# Shaping a helical minibinder against a DNA repair methyltransferase

An arginine stood out on one helix of the target site, its long, positively charged side chain set beside a small hydrophobic patch fringed with lysines. It belonged to a bacterial methylated-DNA--[protein]-cysteine S-methyltransferase, and facing it was a minibinder of 75 residues.

Target sequence: MKTNFKEKIYSLTKLIPRGKVATYGQLAKLAGHPKAARAVGVFMKNNPHAPLVPCHRVVASDGSLTGYSGRGGIDKKRQMLKDEGVSFNKEKVDLSTTSWKV

Starting binder: SVEMSEELIEMFEAVNEVVEKGKLNKKEIKELLEEFLDVFEDIMEDLAPEWKNMSREEKIEFLFDLYLEYKRERQ

Folding the sequences together gives this model.
Amino acid sequence: MKTNFKEKIYSLTKLIPRGKVATYGQLAKLAGHPKAARAVGVFMKNNPHAPLVPCHRVVASDGSLTGYSGRGGIDKKRQMLKDEGVSFNKEKVDLSTTSWKV
Amino acid sequence: SVEMSEELIEMFEAVNEVVEKGKLNKKEIKELLEEFLDVFEDIMEDLAPEWKNMSREEKIEFLFDLYLEYKRERQ
Repeated sequence: MKTNFKEKIYSLTKLIPRGKVATYGQLAKLAGHPKAARAVGVFMKNNPHAPLVPCHRVVASDGSLTGYSGRGGIDKKRQMLKDEGVSFNKEKVDLSTTSWKV
Repeated sequence: SVEMSEELIEMFEAVNEVVEKGKLNKKEIKELLEEFLDVFEDIMEDLAPEWKNMSREEKIEFLFDLYLEYKRERQ
């Protein structure tokens, strides 16, 4: 079964559990194209199905919040992650405790 | 010329967003296309019979020409 890269990325994003996060590079790697993290970033920014495709659970490799396609921008993304129990170290997600494994 | 599939268009949309935001020059655009080459490999095998016979450099040049065509069509 063939699934195009963008749809594969959205499908993987749906699998990120509440309370966990993934990085753009992690999703690119899981989709079989580890060098394409910047394309993943574009797909997240332009996600027309937020929050059903939970792009708010996708963050930069250092834990930074870079944007949110849903109403409310970065402030809303931060609040959604806090409501889900995601830990922060100052302005960045604490990846050591909340990174999605597998 | 190559018929642009939905998936190829989606990838050129992603390329173009990076290009426009970063105001990338010709060399930087080719570096970006090379960065995404693995994705393009999957797409292009079905679209262009000659693709498999191209060197890496030829593939990047071919993609660059297709990207320019994509941009012209989207005026």

Every structure here was computed, and every verdict on binding was a prediction drawn from a modelled interface, not a measurement.

At the start, the binder's first helix ran from target Asn4, Phe5 and Lys6 across Ala39 and Val42 to Lys45 and Asn46. Its second helix met target Arg38, Ala36, His33 and Lys2. Each mutant was built on the best design so far, called the working design, and compared with it.

## 1. Positions 10 and 13

Aspartate in place of binder Glu10, together with leucine in place of Glu13, was predicted to boost binding. Glu10 had hydrogen-bonded to target Asn4 and rested against Lys6. The shorter aspartate gave up the hydrogen bond but formed a salt bridge with that lysine. Leu13 grazed target Val42 and Asn46, whereas Glu13 had lacked a steady partner. Either the charge pair or the added hydrophobic surface may have helped, and both mutations entered the working design.

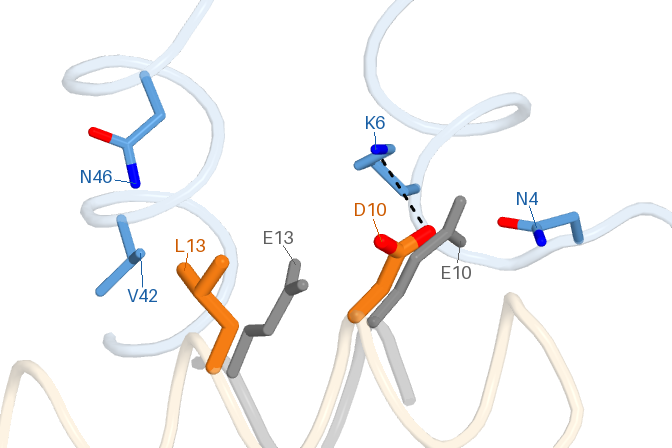
Aspartate and leucine in place of binder Glu10 and Glu13, with old side chains gray, new ones orange, and target Asn4, Lys6, Val42 and Asn46 blue. Each close-up shows one of several predicted models, with close polar atoms joined by dashes; the description keeps to bonds found in a majority of the models.

## 2. Position 7

Isoleucine in place of binder Glu7 was predicted to diminish binding sharply. The glutamate had lain against target Asn4 and hydrogen-bonded to the backbone of Phe5. The mutant could not be placed reliably, so its contacts were unknown, but a branched hydrocarbon probably suited this polar loop poorly.

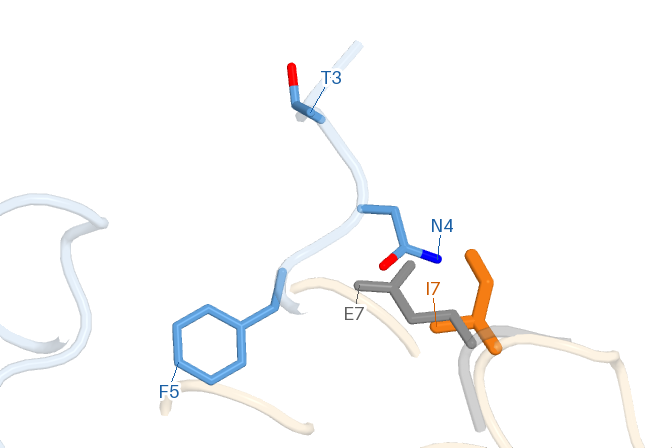
Isoleucine in place of binder Glu7, overlaid on the earlier design's pose beside target Thr3, Asn4 and Phe5.

## 3. Position 72

With lysine in place of binder Arg72, predicted binding was essentially unchanged. Neither side chain made lasting contact with the target from this spot on the fourth helix, and the arginine stayed.

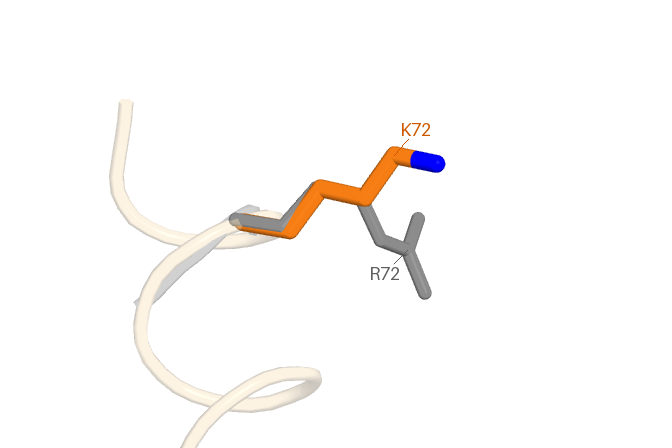
Lysine in place of binder Arg72, with no target residue near enough to draw.

## 4. Position 17

The mutant with isoleucine in place of binder Glu17 showed greatly diminished predicted binding. Isoleucine preserved the contact with target Val42 but lost the salt bridge to Lys45 and the hydrogen bond to Asn46. Binder Lys21 also came close to target Lys45, pairing like charges. That repulsion, and a wholly nonpolar group beside polar target residues, may have mattered more than the lost bonds themselves.

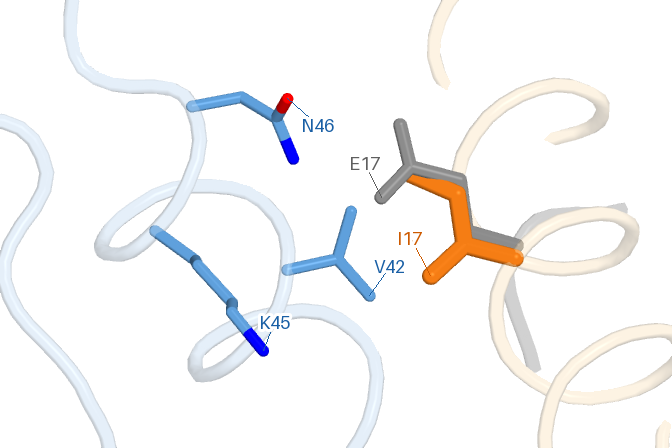
Isoleucine in place of binder Glu17, with target Val42, Lys45 and Asn46.

## 5. Positions 7 and 11

Putting aspartate in place of binder Glu7 and leucine in place of Met11 was predicted to diminish binding. Asp7 hydrogen-bonded to target Asn4 instead of the Phe5 backbone, and binder Asp10 also bonded to Asn4. Met11 had brushed target Phe5, Ala39 and Phe43, while leucine reached only the two phenylalanines. Flexible methionine may have fitted that patch better, although this mutant could not separate the two effects.

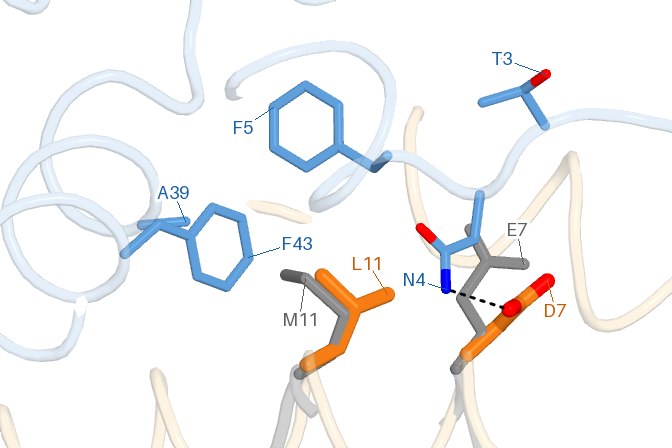
Aspartate and leucine in place of binder Glu7 and Met11, with target Thr3, Asn4, Phe5, Ala39 and Phe43.

## 6. Positions 36 and 45

Tyrosine in place of binder Phe36, paired with aspartate in place of Glu45, was predicted to diminish binding severely. Phe36 had nestled against target Ala36, Arg38 and Ala39. Tyrosine added a hydrogen bond to the Ala39 backbone but lost touch with the arginine. Meanwhile, the shorter Asp45 dropped the salt bridge that Glu45 had made with target Lys2. Either loss could have been costly, and neither mutation was kept.

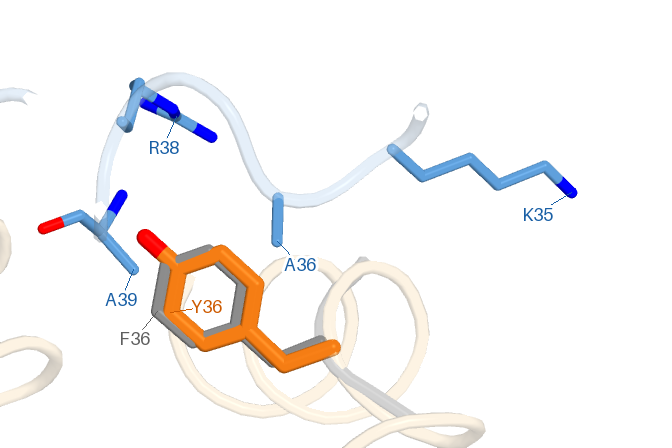
Tyrosine in place of binder Phe36, with target Lys35, Ala36, Arg38 and Ala39.

## 7. Position 38

On the binder's second helix, serine in place of Asp38 boosted predicted binding. The aspartate had only skimmed target His33, whereas serine hydrogen-bonded to it, suggesting that the small hydroxyl was better positioned to meet the histidine. Binder Glu35 also settled against target Lys35. Ser38 joined the working design.

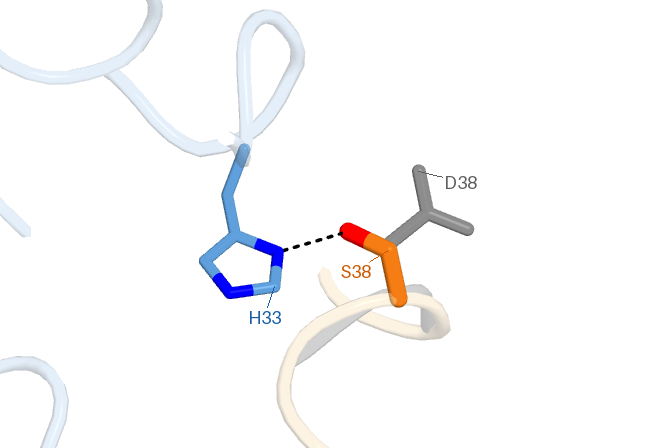
Serine in place of binder Asp38, beside target His33.

## 8. Position 14

Leucine in place of binder Ala14 was predicted to diminish binding drastically. Alanine's methyl group had sat directly against target Ala39 and Val42, and with leucine no dependable arrangement of the complex emerged. The helices probably approached too closely here to admit three more carbons.

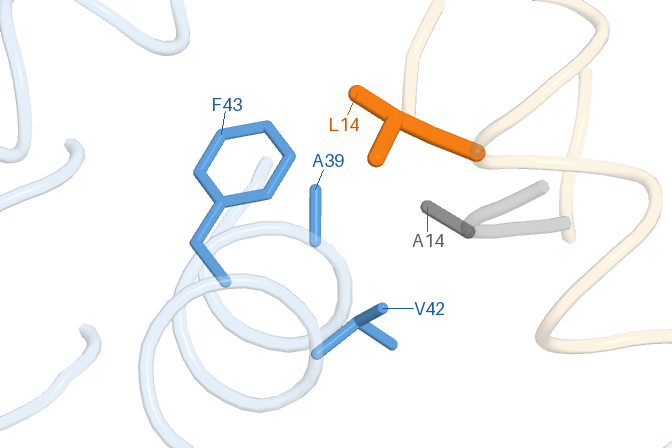
Leucine in place of binder Ala14, with target Ala39, Val42 and Phe43.

## 9. Positions 10 and 18

When glutamate went in place of binder Asp10 and glycine in place of Val18, predicted binding diminished steeply. Asp10 had paired with target Lys6, and Val18 had leaned on target Arg38, but the mutant's placement was too uncertain to read new contacts. Glycine removes a packing surface and tends to loosen helices, making it a plausible cause, though its effect was not isolated.

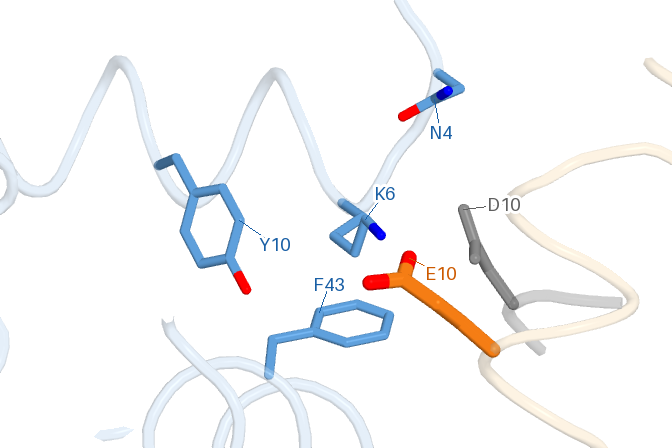
Glutamate in place of binder Asp10, overlaid on the earlier design's pose with target Asn4, Lys6, Tyr10 and Phe43.

## 10. Position 14

Phenylalanine in place of binder Ala14 was predicted to diminish binding greatly. As with leucine, alanine's close fit against target Ala39 and Val42 gave way to a complex that could not be modelled with confidence. That an aliphatic and an aromatic residue fared alike pointed to a lack of room.

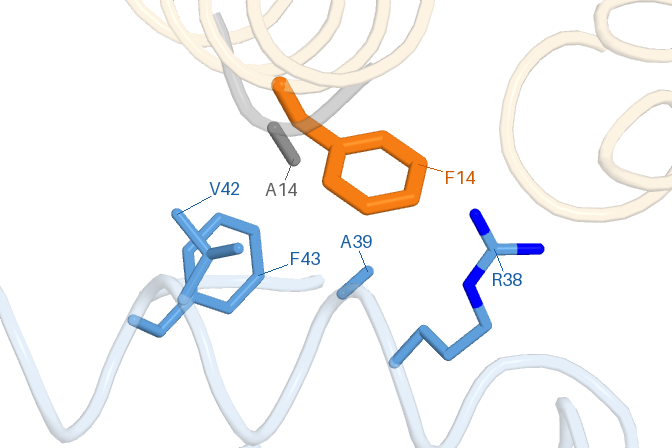
Phenylalanine in place of binder Ala14, with target Arg38, Ala39, Val42 and Phe43.

## 11. Positions 32 and 35

Methionine in place of binder Leu32 and glutamine in place of Glu35 left predicted binding about level. Methionine pressed against target Arg38, which leucine had scarcely reached. Glutamine exchanged the salt bridge to that arginine for a hydrogen bond and lost the contact with target Lys35. Better packing may have offset the lost charge pair, and the working design stayed as it was.

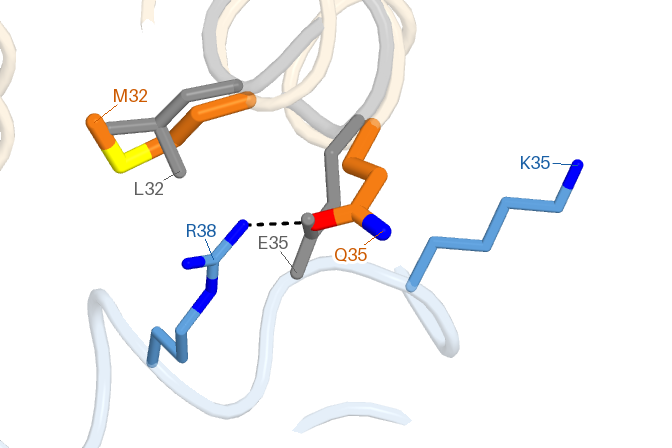
Methionine and glutamine in place of binder Leu32 and Glu35, with target Lys35 and Arg38.

## 12. Position 17

Threonine in place of binder Glu17 made little difference to predicted binding and was not adopted. Like isoleucine, it retained the contact with target Val42 and lost the bonds to Lys45 and Asn46, so those bonds appeared dispensable. Being smaller and carrying a hydroxyl, threonine may have tolerated the polar surroundings better than isoleucine had.

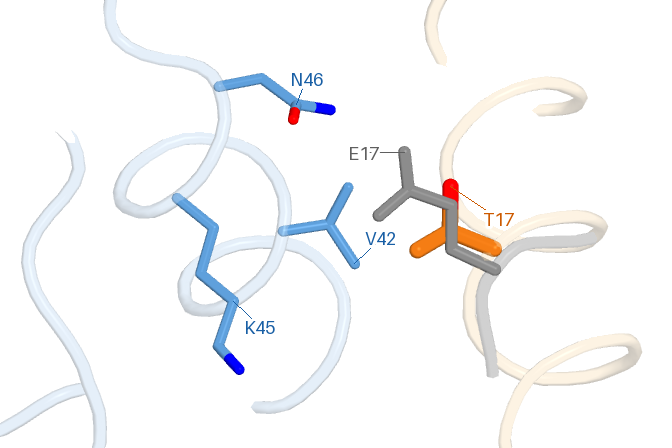
Threonine in place of binder Glu17, with target Val42, Lys45 and Asn46.

## 13. Position 7

With asparagine in place of binder Glu7, predicted binding held steady. By now Glu7 simply rested on target Asn4, without its earlier backbone hydrogen bond, and asparagine did the same. A negative charge thus seemed unnecessary here, though the glutamate was retained.

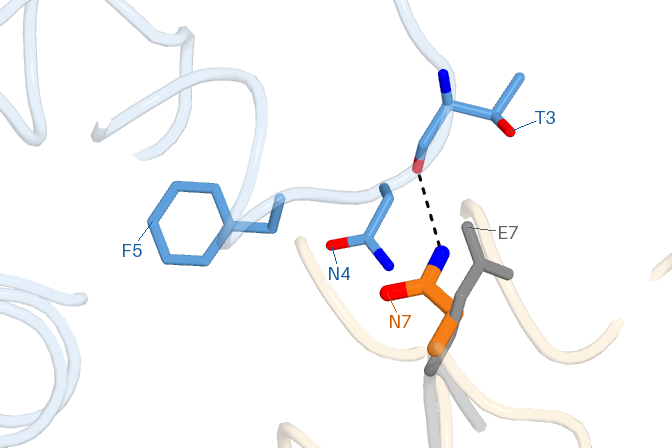
Asparagine in place of binder Glu7, with target Thr3, Asn4 and Phe5.

## 14. Position 35

Aspartate in place of binder Glu35 was predicted to boost binding. It maintained the salt bridge with target Arg38 while letting go of target Lys35, and farther along the helix, binder Glu45 regained its salt bridge with target Lys2. The shorter acid may have let the helix sit so that both pairs could form. Asp35 was carried forward.

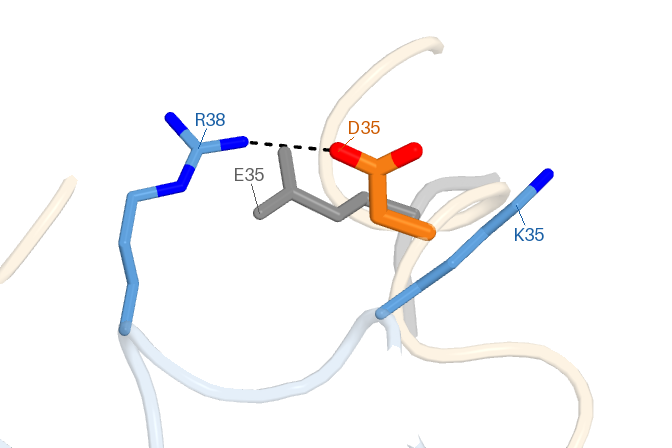
Aspartate in place of binder Glu35, with target Lys35 and Arg38.

## 15. Position 7

Lysine in place of binder Glu7 strongly diminished predicted binding. It still lay against target Asn4, but the salt bridge between binder Glu45 and target Lys2 disappeared. A positive charge was probably unwelcome near a stretch of target that already carried Lys2 and Lys6.

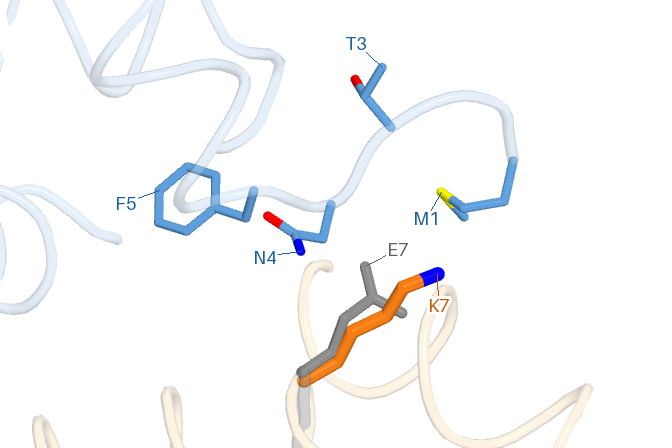
Lysine in place of binder Glu7, with target Met1, Thr3, Asn4 and Phe5.

## 16. Position 7

Aspartate in place of binder Glu7, this time alone, was predicted to leave binding much the same. It stayed against target Asn4, and both it and binder Asp10 gained hydrogen bonds to that residue, without evident benefit. Glu7 remained. The result suggested that leucine at position 11 had been the liability in the fifth mutant, although the working design had since changed.

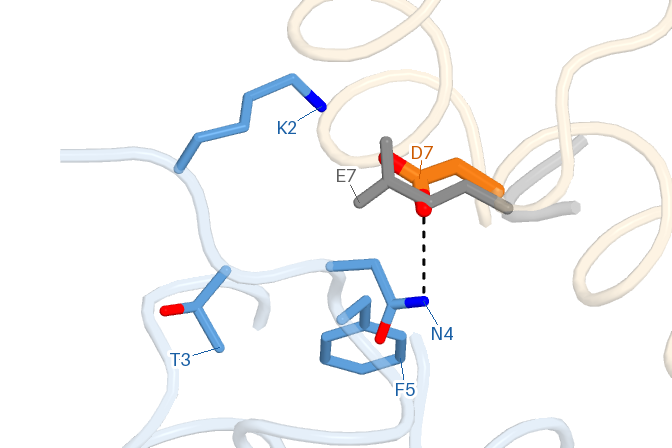
Aspartate in place of binder Glu7, with target Lys2, Thr3, Asn4 and Phe5.

## What the target favored

The best design overall was the fourteenth mutant, which carried Asp10, Leu13, Asp35 and Ser38 and was predicted to bind far better than the start, through a confidently modelled interface.

Final binder: SVEMSEELIDMFLAVNEVVEKGKLNKKEIKELLEDFLSVFEDIMEDLAPEWKNMSREEKIEFLFDLYLEYKRERQ

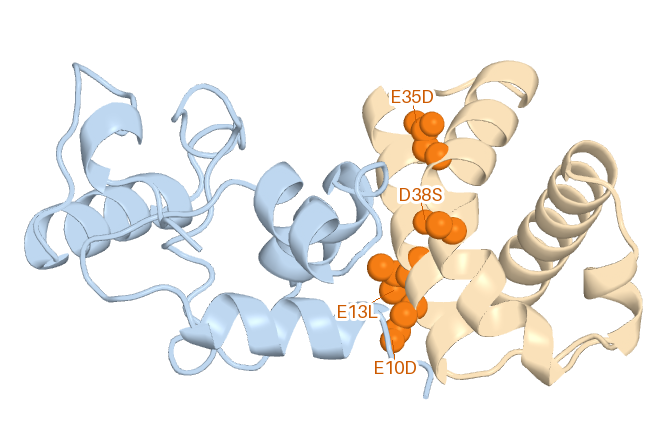
The final complex, with the target pale blue, the binder pale orange and the side chains that differ from the start as orange spheres.

At the centre, the predictions favored a close hydrophobic fit: a small alanine at binder position 14 against target Ala39 and Val42, binder Met11 and Val39 on target Phe5, and binder Val18 and Phe36 against target Arg38.

Around that core, they favored short acids and other polar groups. Binder Asp35 paired with target Arg38, binder Glu45 with target Lys2, and binder Asp10, which arrived together with Leu13, with target Lys6. Binder Ser38 and Asp42 hydrogen-bonded to target His33. Positions 7 and 17 accepted either an acid or a neutral polar side chain.

The predictions argued against bulk at binder position 14, isoleucine at 7 or 17, and positive charge at 7. Leu11, Gly18, Tyr36 and Asp45 also looked best avoided, with less certainty, because each was tried only alongside another mutation.